The target is a restriction endonuclease from Sphingomonas aracearum (the sequence may be one domain of it): MPSIKNHLSASFHTQEGRCLYCDQPMWLADPTAFAARWGLSRRQAARHQATAEHLRPKSDGGRDVAANIAAACSYCNHHRHPRGRATPALSPAKYRAHVQRRRARKGWHGFWPLVDVAGGGTPPRPSSVVQL
The starting minibinder, 73 residues long, is the first reference: DDDDYADLPLEEQARMYAENYRLTLRMYRQYLARLAASGEPPSPGDLEHLASGRRVLAYLARMYRRVRRRLAA

Computed backbone of the complex, before any changes:
Amino acid sequence: MPSIKNHLSASFHTQEGRCLYCDQPMWLADPTAFAARWGLSRRQAARHQATAEHLRPKSDGGRDVAANIAAACSYCNHHRHPRGRATPALSPAKYRAHVQRRRARKGWHGFWPLVDVAGGGTPPRPSSVVQL
Amino acid sequence: DDDDYADLPLEEQARMYAENYRLTLRMYRQYLARLAASGEPPSPGDLEHLASGRRVLAYLARMYRRVRRRLAA
């Protein structure tokens, strides 16, 4: 249904292309351009795909509505919703804290977080505004 | 988490850890170059970010060596 894709796209743009949990850049439709921009292999770039993140999971009554859909990279989405569990162990806020702590120790996605090293990159936003 | 590539053959696991190490090292060197070009001393945040980069490099090297040992067994 186009509504979930529309909600994902809207959240992606509201979040300025950054993952709800890990704050890393994501791609919606063009993994090749993303990989080229960041110097990644295709397998590395795949972990940065924007996906629809249900803040309240469907198994817990969450619906496909704008208030319940955020953009999260495929890596964060996968690790919050492990196979064999109907409901994630951590709320979105607690999971974000877990991801940020883990990212600081061992990196995320299998490597050190991307920083904008391309010559035309947008400066980081001031302040630590968190959007859930 | 340490099993990030556990579903791949050992040779592919080694390649992924090596690829991730090279990417991380490139980004680390670029970050250092950017700090040097700025002419300003690193902030406390810069120092923590660099320390994180060194931890990630060490982790990836350890994982690569672990996989290489298993390939040699």
Every structure and every effect on binding described here is computed from models, not measured at the bench.

What happens when the binder takes Leu8Glu in a loop with Leu50Tyr and Ser52Tyr in its second helix?
Prediction: this variant is expected to hurt, and badly. In the reference, Ser52 hydrogen-bonds to the backbone of target Ala104, Leu50 only grazes Trp112, and Leu8 has no lasting contact. With the replacements, the model cannot settle on a way of docking. Two bulky tyrosines may be too large for this surface, though the three changes are not separated.

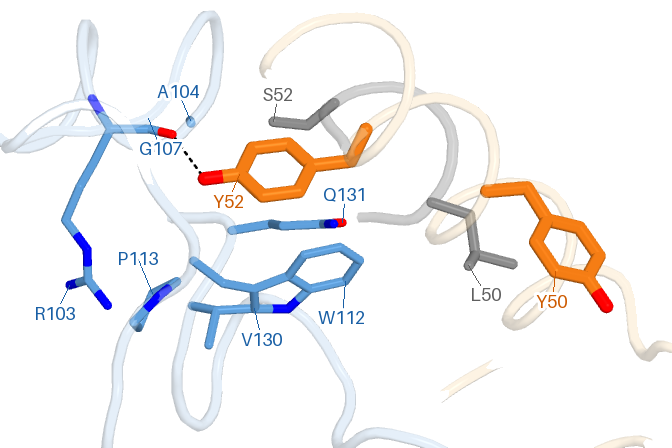
Ser52Tyr and Leu50Tyr near target residues Arg103, Ala104 and Trp112, with the old side chains gray, the new ones orange and the target blue. Here and below, any dashes link polar atoms that lie close in one sampled model; the text counts only contacts that most of the models share.

How does the reference respond to Leu8Asn in the loop and Met27Gln in the first helix?
Prediction: the pair is computed to be strongly unfavorable. Met27 packs against Trp112 and Leu114 of the target, while Leu8 touches nothing steadily. No dependable placement emerges for the variant. Exchanging a greasy side chain for a polar one beside these residues is a plausible reason, but Leu8Asn may contribute.

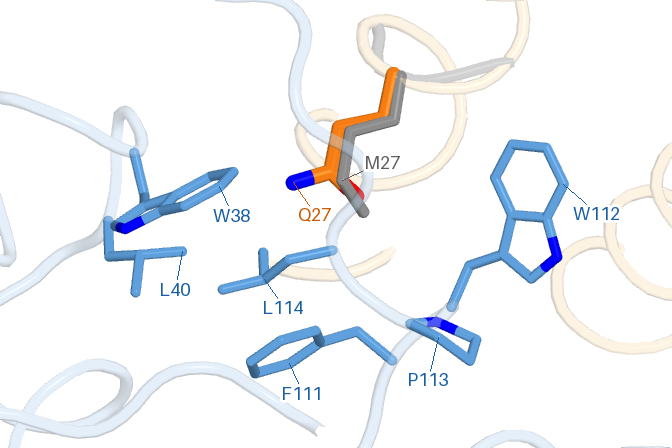
Met27Gln, with the variant laid onto the earlier design's pose, near target residues Trp112, Pro113 and Leu114.

What do Asp2Thr, near the start of the chain, and Leu50Gly, in the second helix, do together?
Prediction: the variant comes out far behind. Asp2 forms salt bridges with target Arg102 and Lys106, and Leu50 makes only slight contact with Trp112. The modelled complex loses its definition. Threonine has no charge to offer the two basic residues, which probably matters, although glycine could also loosen the helix.

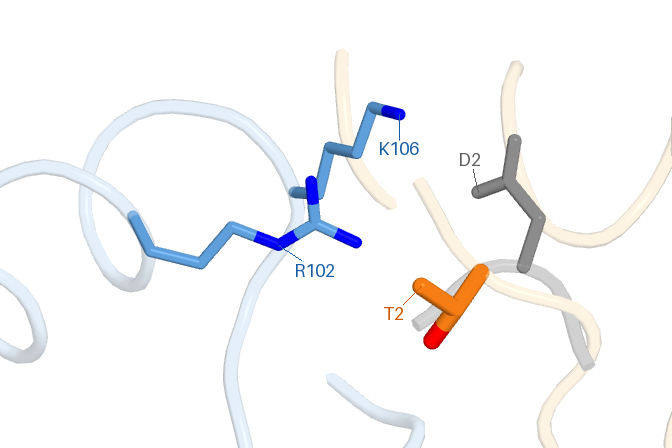
Asp2Thr, with the variant laid onto the earlier design's pose, near target residues Arg102 and Lys106.

Does the loop accept Asp4Pro if the first helix also takes Gln30Glu?
Prediction: no, the combination is expected to hurt greatly. Asp4 has a salt bridge with target Arg47 and a hydrogen bond to Tyr75, and packs on both. Gln30 merely brushes Val117. The variant has no reliable docked arrangement. Proline cannot replace the lost charge, a likely part of the problem.

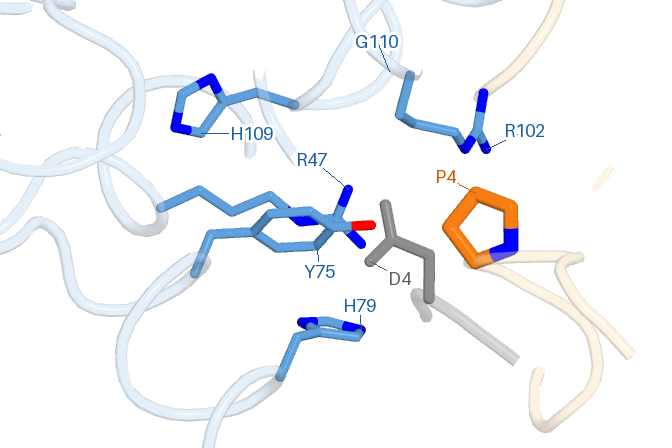
Asp4Pro near target residues Arg47, Tyr75 and Arg102.

What follows from Asn20Leu, Tyr28Ser and Arg55Val, the first two in helix one and the last in helix two?
Prediction: the trio is computed to be very unfavorable. Asn20 hydrogen-bonds to Gln44 and to the backbone of Gly110, and packs on Gly110 and Phe111. Tyr28 lies against Trp112, and Arg55 hydrogen-bonds to the backbone of Ala104. The model finds no trustworthy pose once all three change. Losing polar groups and an aromatic ring together may be too much, but the shares are unknown.

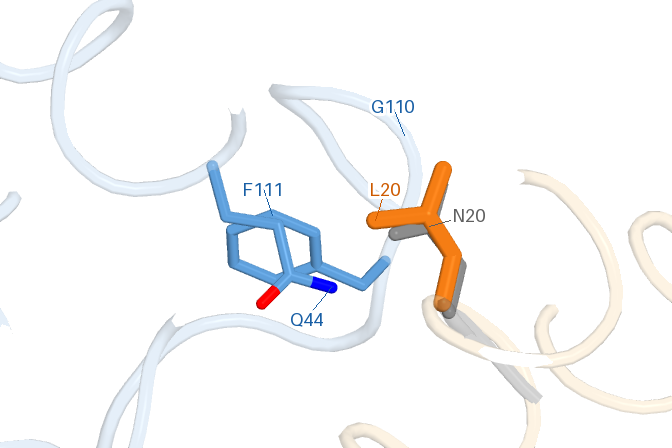
Asn20Leu, with the variant laid onto the earlier design's pose, near target residues Gln44, Gly110 and Phe111.

Asp4Pro returns, now beside Arg68Gln in the second helix; how does it fare?
Prediction: it again comes out far behind. Arg68 has no steady contact with the target, whereas Asp4 still provides the links to Arg47 and Tyr75. Binding geometry is again unresolved. With a different partner each time, Asp4Pro is the more likely culprit, though neither variant tests it alone.

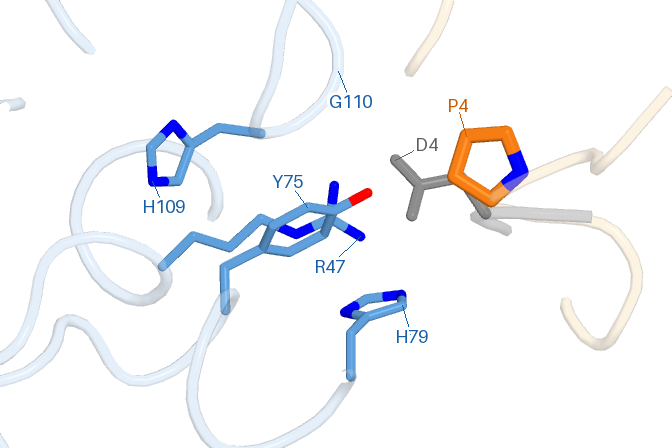
Asp4Pro, with the variant laid onto the earlier design's pose, near target residues Arg47, Tyr75 and His79.

What do Asp1Glu, at the first residue, and Met16Glu, in the first helix, bring?
Prediction: the pair is expected to help, by a plain margin, and both replacements are carried into the new reference. Glu1 keeps the salt bridge to target Arg102 while adding a hydrogen bond to His98 and packing on Trp108. At position 16, packing on Arg43 gives way to a salt bridge with it. The pose also shifts: Ser52 gains packing on Ala104, and Val56 trades Phe111 for Gly107. Acidic side chains suit these basic neighbors, a sensible reading that doesn't divide the credit.

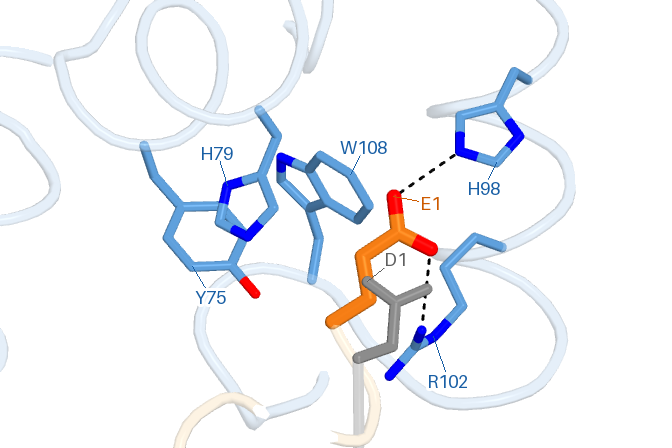
Asp1Glu near target residues His98, Arg102 and Trp108.

What if the new first residue becomes basic, Glu1Lys, alongside Glu48Asp in the second helix?
Prediction: the variant is computed to be unfavorable, by a plain rather than a large margin. Lys1 loses every contact Glu1 had with His98, Arg102 and Trp108. Residue 48 touches nothing steadily before or after. The pose moves, Asp2 drops its salt bridge to Arg102, and both Tyr31 and Val56 leave Trp112, while His49 gains packing on Pro113. Like charges repelling at Arg102 would explain much of this.

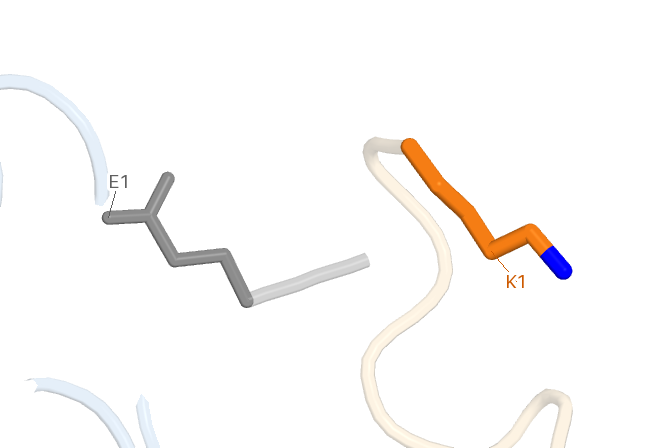
Glu1Lys, with the old binder laid onto the new pose and no target residue close enough to be drawn.

How do Thr24Ser and Met27Asn in the first helix, with Ser43Thr in a loop, change the reference?
Prediction: the variant comes out far ahead, so all three replacements are kept. Ser24 preserves the hydrogen bond to the backbone of target Trp112 and the packing there. Asn27 gives up packing on Trp112 but hydrogen-bonds to the backbones of Trp112 and Pro113, and packs on Pro113 and Leu114. Residue 43 has no steady contact either way. In the shifted pose, Arg34 reaches Val115 and Val56 reaches Arg105, while Glu19 loses Arg43 and Asn20 loses Gln44 and Phe111. Asparagine's polar group may pay off here, though the gain belongs to the set.

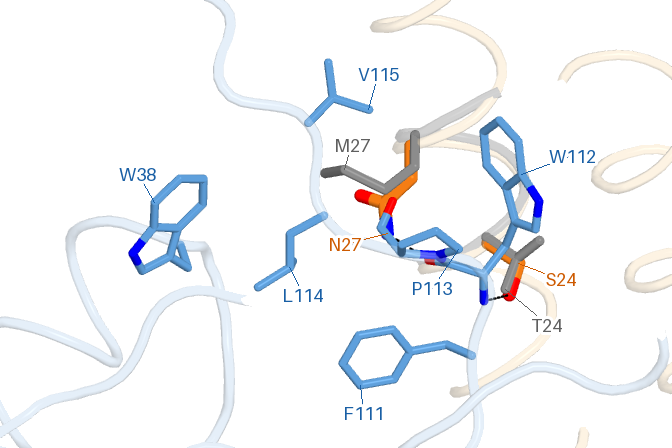
Met27Asn and Thr24Ser near target residues Trp112, Pro113 and Leu114.

Can the reference take Ser24Pro in helix one and Val56Ala in helix two?
Prediction: this is expected to hurt severely. Ser24 holds the backbone of target Trp112, and Val56 packs on Arg105, Lys106, Gly107 and Trp112. The variant's position on the target becomes uncertain. Proline tends to disrupt helices and lacks serine's hydroxyl, while alanine is smaller than valine; either could be responsible.

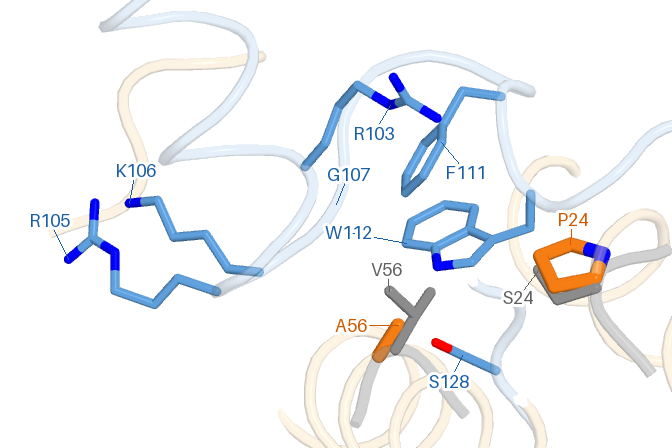
Val56Ala and Ser24Pro near target residues Arg105, Lys106 and Trp112.

What is the effect of Arg34His in the first helix with Leu60Phe in the second?
Prediction: the pair comes out far behind, even though one side chain gains contacts. Phe60 packs on target Gly110 and Phe111, where Leu60 only skims Gly110. His34, however, loses Val115, perhaps because it is shorter than arginine. Elsewhere, Asp4 loses its salt bridge to Arg47 and its packing on Tyr75, and Arg55 loses the backbone of Ala104.

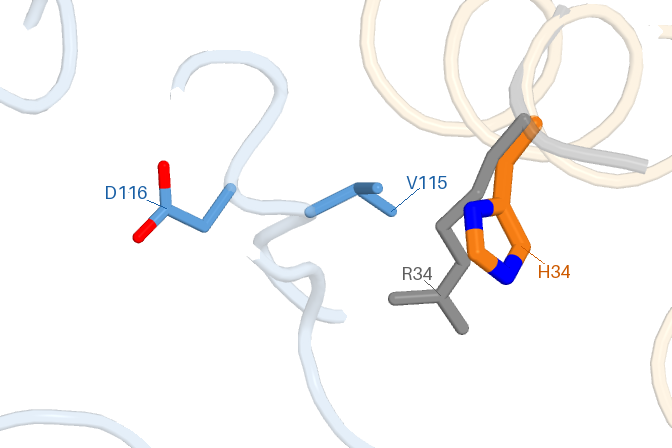
Arg34His near target residues Val115 and Asp116.

Ser24Thr restores the starting residue, and Leu60His joins it in helix two; does the reference tolerate this?
Prediction: the variant is computed to be strongly unfavorable. Thr24 still packs on target Trp112 but loses the hydrogen bond to its backbone. His60 gains one to the backbone of Gly110. The pose shifts, with Asp4 swapping Arg47 for Arg102 and losing Tyr75, and Asn27 swapping Pro113 for Trp112. Since Thr24 makes that hydrogen bond in the starting design, threonine's extra bulk may matter only in the present surroundings.

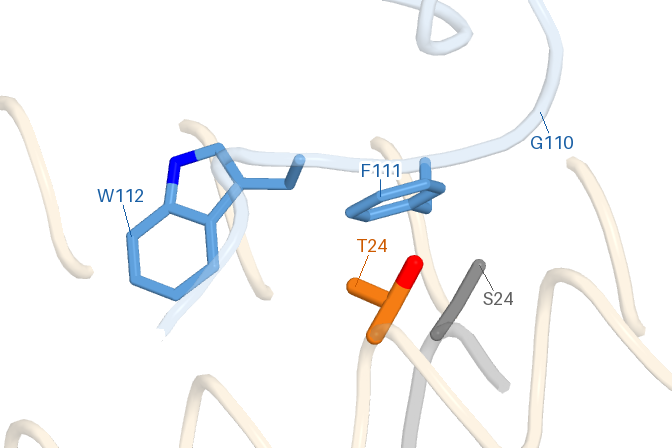
Ser24Thr near target residues Gly110, Phe111 and Trp112.

What do Glu19Leu, Asn20Gly and Tyr28Glu do, all in the first helix?
Prediction: they are expected to hurt by a wide margin. Leu19 gains packing on target Gln44, and Glu28 still packs on Trp112. Gly20 loses the hydrogen bond to the backbone of Gly110, as it has no side chain to make one. Leu23 also leaves Leu40, and Asn27 leaves Pro113 and Leu114, while His49 gains a hydrogen bond to Trp112. The losses seem to outweigh the gains.

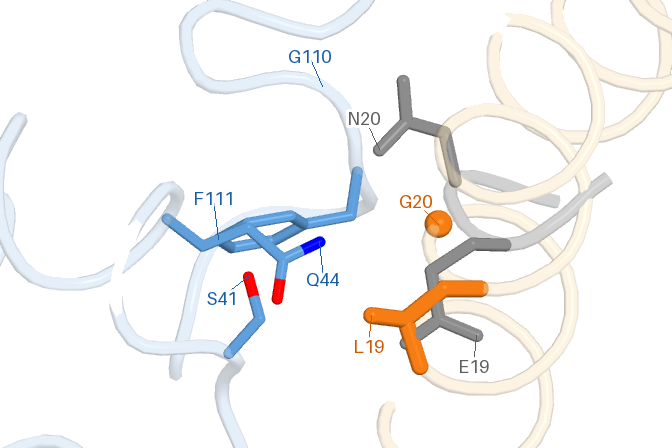
Asn20Gly and Glu19Leu near target residues Gln44, Gly110 and Phe111.

How does the reference handle Asn20Glu and Leu23Tyr in helix one, plus Gly39Asp in a loop?
Prediction: poorly, as the variant comes out far behind. Asn20 bonds to the backbone of target Gly110, Leu23 packs on Leu40 and Phe111, and Gly39 has no steady contact. The altered binder has no well-defined seat on the target. Larger side chains at 20 and 23 may crowd the contact, but the source isn't isolated.

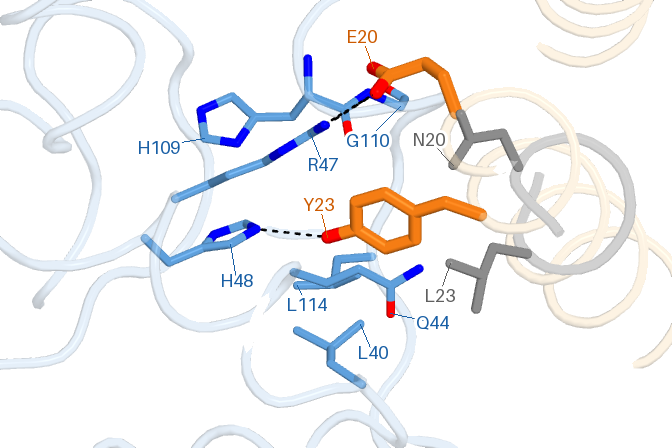
Leu23Tyr and Asn20Glu near target residues Leu40, Gln44 and Gly110.

Leu23Tyr appears again, this time with Arg26Met in the same helix; what changes?
Prediction: the variant is computed to be highly unfavorable. Tyr23 keeps its packing on target Leu40 and Phe111 and adds a hydrogen bond to the backbone of Trp38. Met26 loses the one Arg26 made there, as its side chain is nonpolar. The pose shifts: Tyr5 gains Arg47 and Glu19 gains Arg43, but Gln30, Tyr31 and Arg34 all lose Val115. That shared loss may explain the result better than residue 23's own contacts.

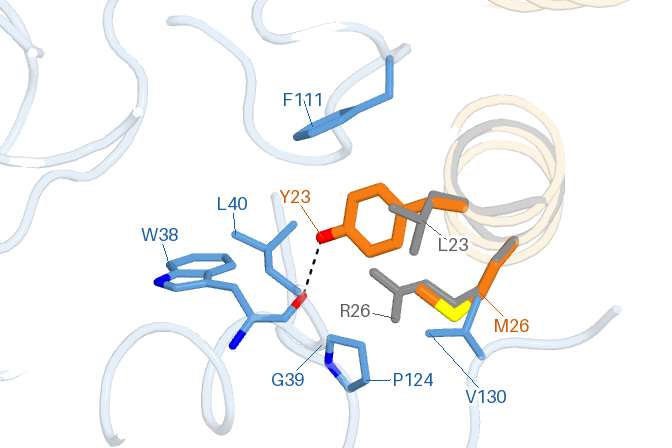
Leu23Tyr and Arg26Met, with the old binder laid onto the new pose, near target residues Trp38, Leu40 and Phe111.

What becomes of the first helix with Arg22Tyr, Ser24Asp and Asn27Thr?
Prediction: the variant is expected to hurt a great deal. Arg22 barely meets target Gly39, but Ser24 and Asn27 both hydrogen-bond to the backbone of Trp112, and Asn27 also to that of Pro113. The computed docking falls apart. Putting a charge at 24 and removing the amide at 27 could each undermine this polar pairing.

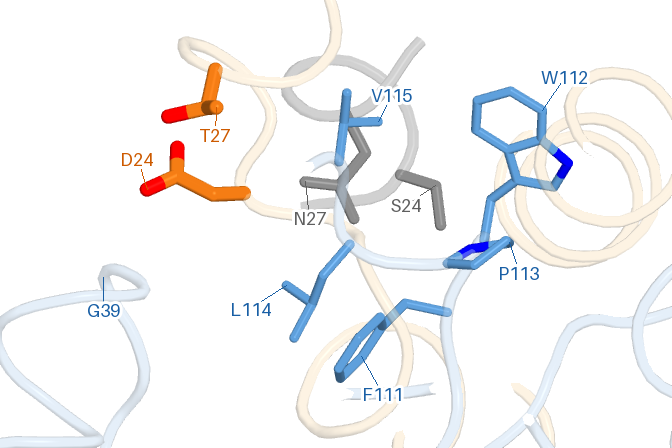
Asn27Thr and Ser24Asp, with the variant laid onto the earlier design's pose, near target residues Trp112, Pro113 and Leu114.

Do Asp2Asn in the loop, Ser24Asn in helix one and Leu47Ile in helix two suit the reference?
Prediction: they come out far behind together. Asn2 loses both salt bridges, leaving a faint touch on target Lys106, as expected when a charge is removed. Asn24 packs on Phe111 instead of holding Trp112, and residue 47 has no steady contact throughout. Asp4 exchanges Arg47 for Arg102, Glu16 gains Arg47, and the hydrogen bonds from Asn20 to Gly110 and from Asn27 to Trp112 vanish.

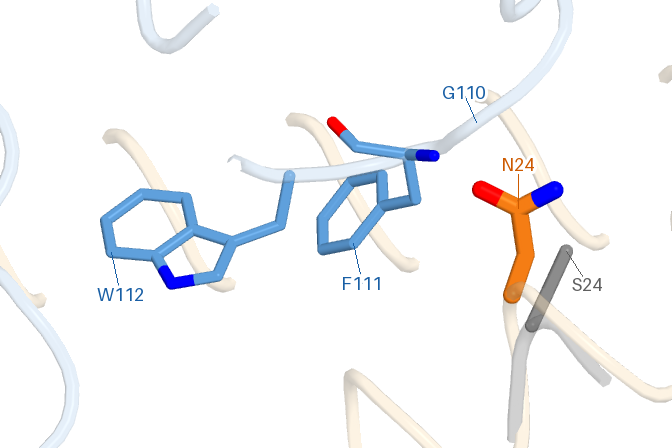
Ser24Asn near target residues Gly110, Phe111 and Trp112.

What is lost or gained with Glu16Ala, Tyr28Thr and Gln30Glu along helix one?
Prediction: the trio is computed to be very unfavorable. Ala16 has no charge for target Arg43, Thr28 hardly reaches Trp112, and Glu30 keeps Val115 but loses Val117. Glu19 picks up Arg43 and Ser41, and Asn20 picks up Gln44, yet Asn27 loses Leu114, Tyr31 loses Val115 and Val56 loses Arg105. Lost charge and lost aromatic surface are both credible causes.

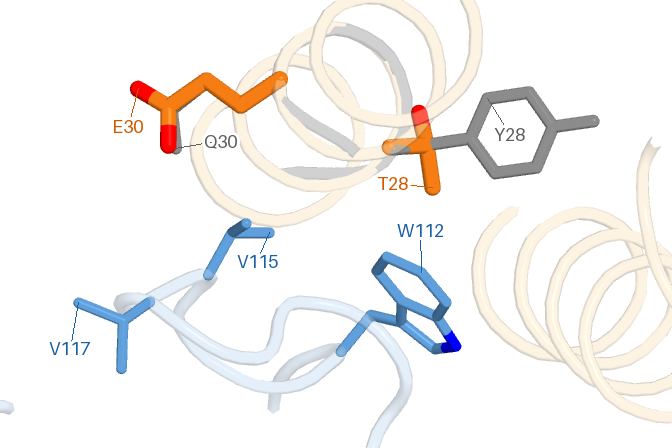
Gln30Glu and Tyr28Thr near target residues Trp112, Val115 and Val117.

How does the reference fare with Leu23Pro and Asn27Glu, both in helix one?
Prediction: this pair is expected to hurt heavily. Leu23 packs on target Leu40 and Phe111, and Asn27 bonds to the backbones of Trp112 and Pro113. The model gives no dependable arrangement for the variant. Proline within a helix is a likely disturbance, while the charge at 27 may add to it.

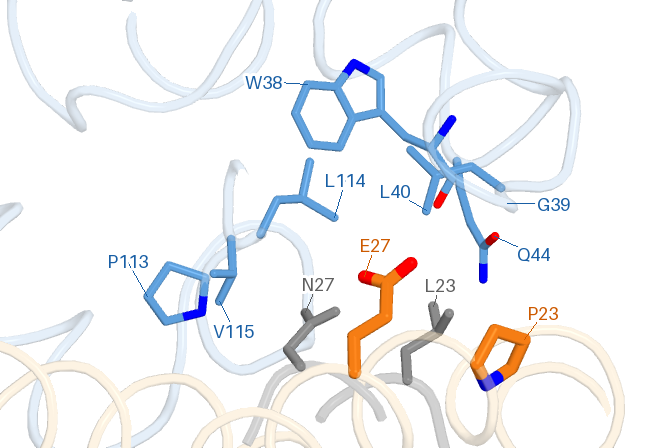
Asn27Glu and Leu23Pro, with the variant laid onto the earlier design's pose, near target residues Leu40, Pro113 and Leu114.

The best design overall is therefore the reference carrying Asp1Glu, Met16Glu, Thr24Ser, Met27Asn and Ser43Thr, predicted to be far better than the start: EDDDYADLPLEEQAREYAENYRLSLRNYRQYLARLAASGEPPTPGDLEHLASGRRVLAYLARMYRRVRRRLAA

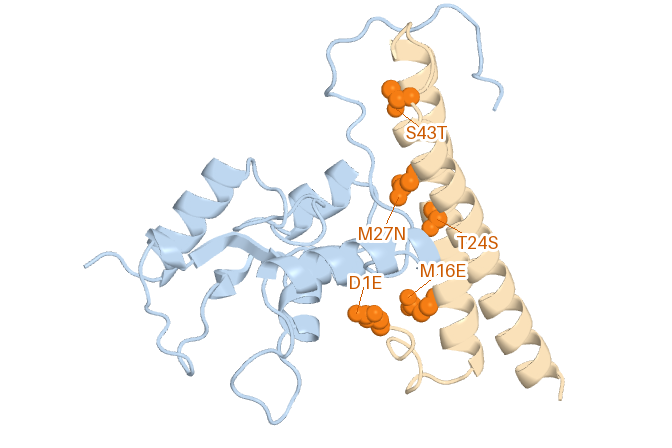
The whole final complex, with the target pale blue, the binder pale orange, and the side chains that differ from the start shown as orange spheres.

What, then, does this target want from a binder? The predictions favor acidic side chains facing its basic patch: Glu1 and Asp2 at Arg102, Asp2 also at Lys106, Asp4 at Arg47, and Glu16 at Arg43. Lysine at 1, uncharged residues at 2, proline at 4 and alanine at 16 all accompany losses.

Along helix one, they favor modest polar side chains that reach the target's backbone: Asn20 at Gly110, Ser24 at Trp112, and Asn27 at Trp112 and Pro113. Neither a smaller nor a larger residue works at 20, and no other residue tried at 24 or 27 improves on the final choice. Leu23 should stay greasy and Tyr28 aromatic, beside Leu40 and Phe111 and against Trp112 respectively. Arg26 and Arg34 also appear worth keeping.

On helix two, small Ser52 and Arg55 hold the backbone of Ala104, and Val56 fills space near Lys106 and Trp112. The predictions advise against proline in the helices, reversed charge near Arg102, and bulk at Ser52. Most of these replacements are tried in company, so the advice about single positions remains tentative. New contacts alone are no guarantee either, since several variants gain some and still come out behind.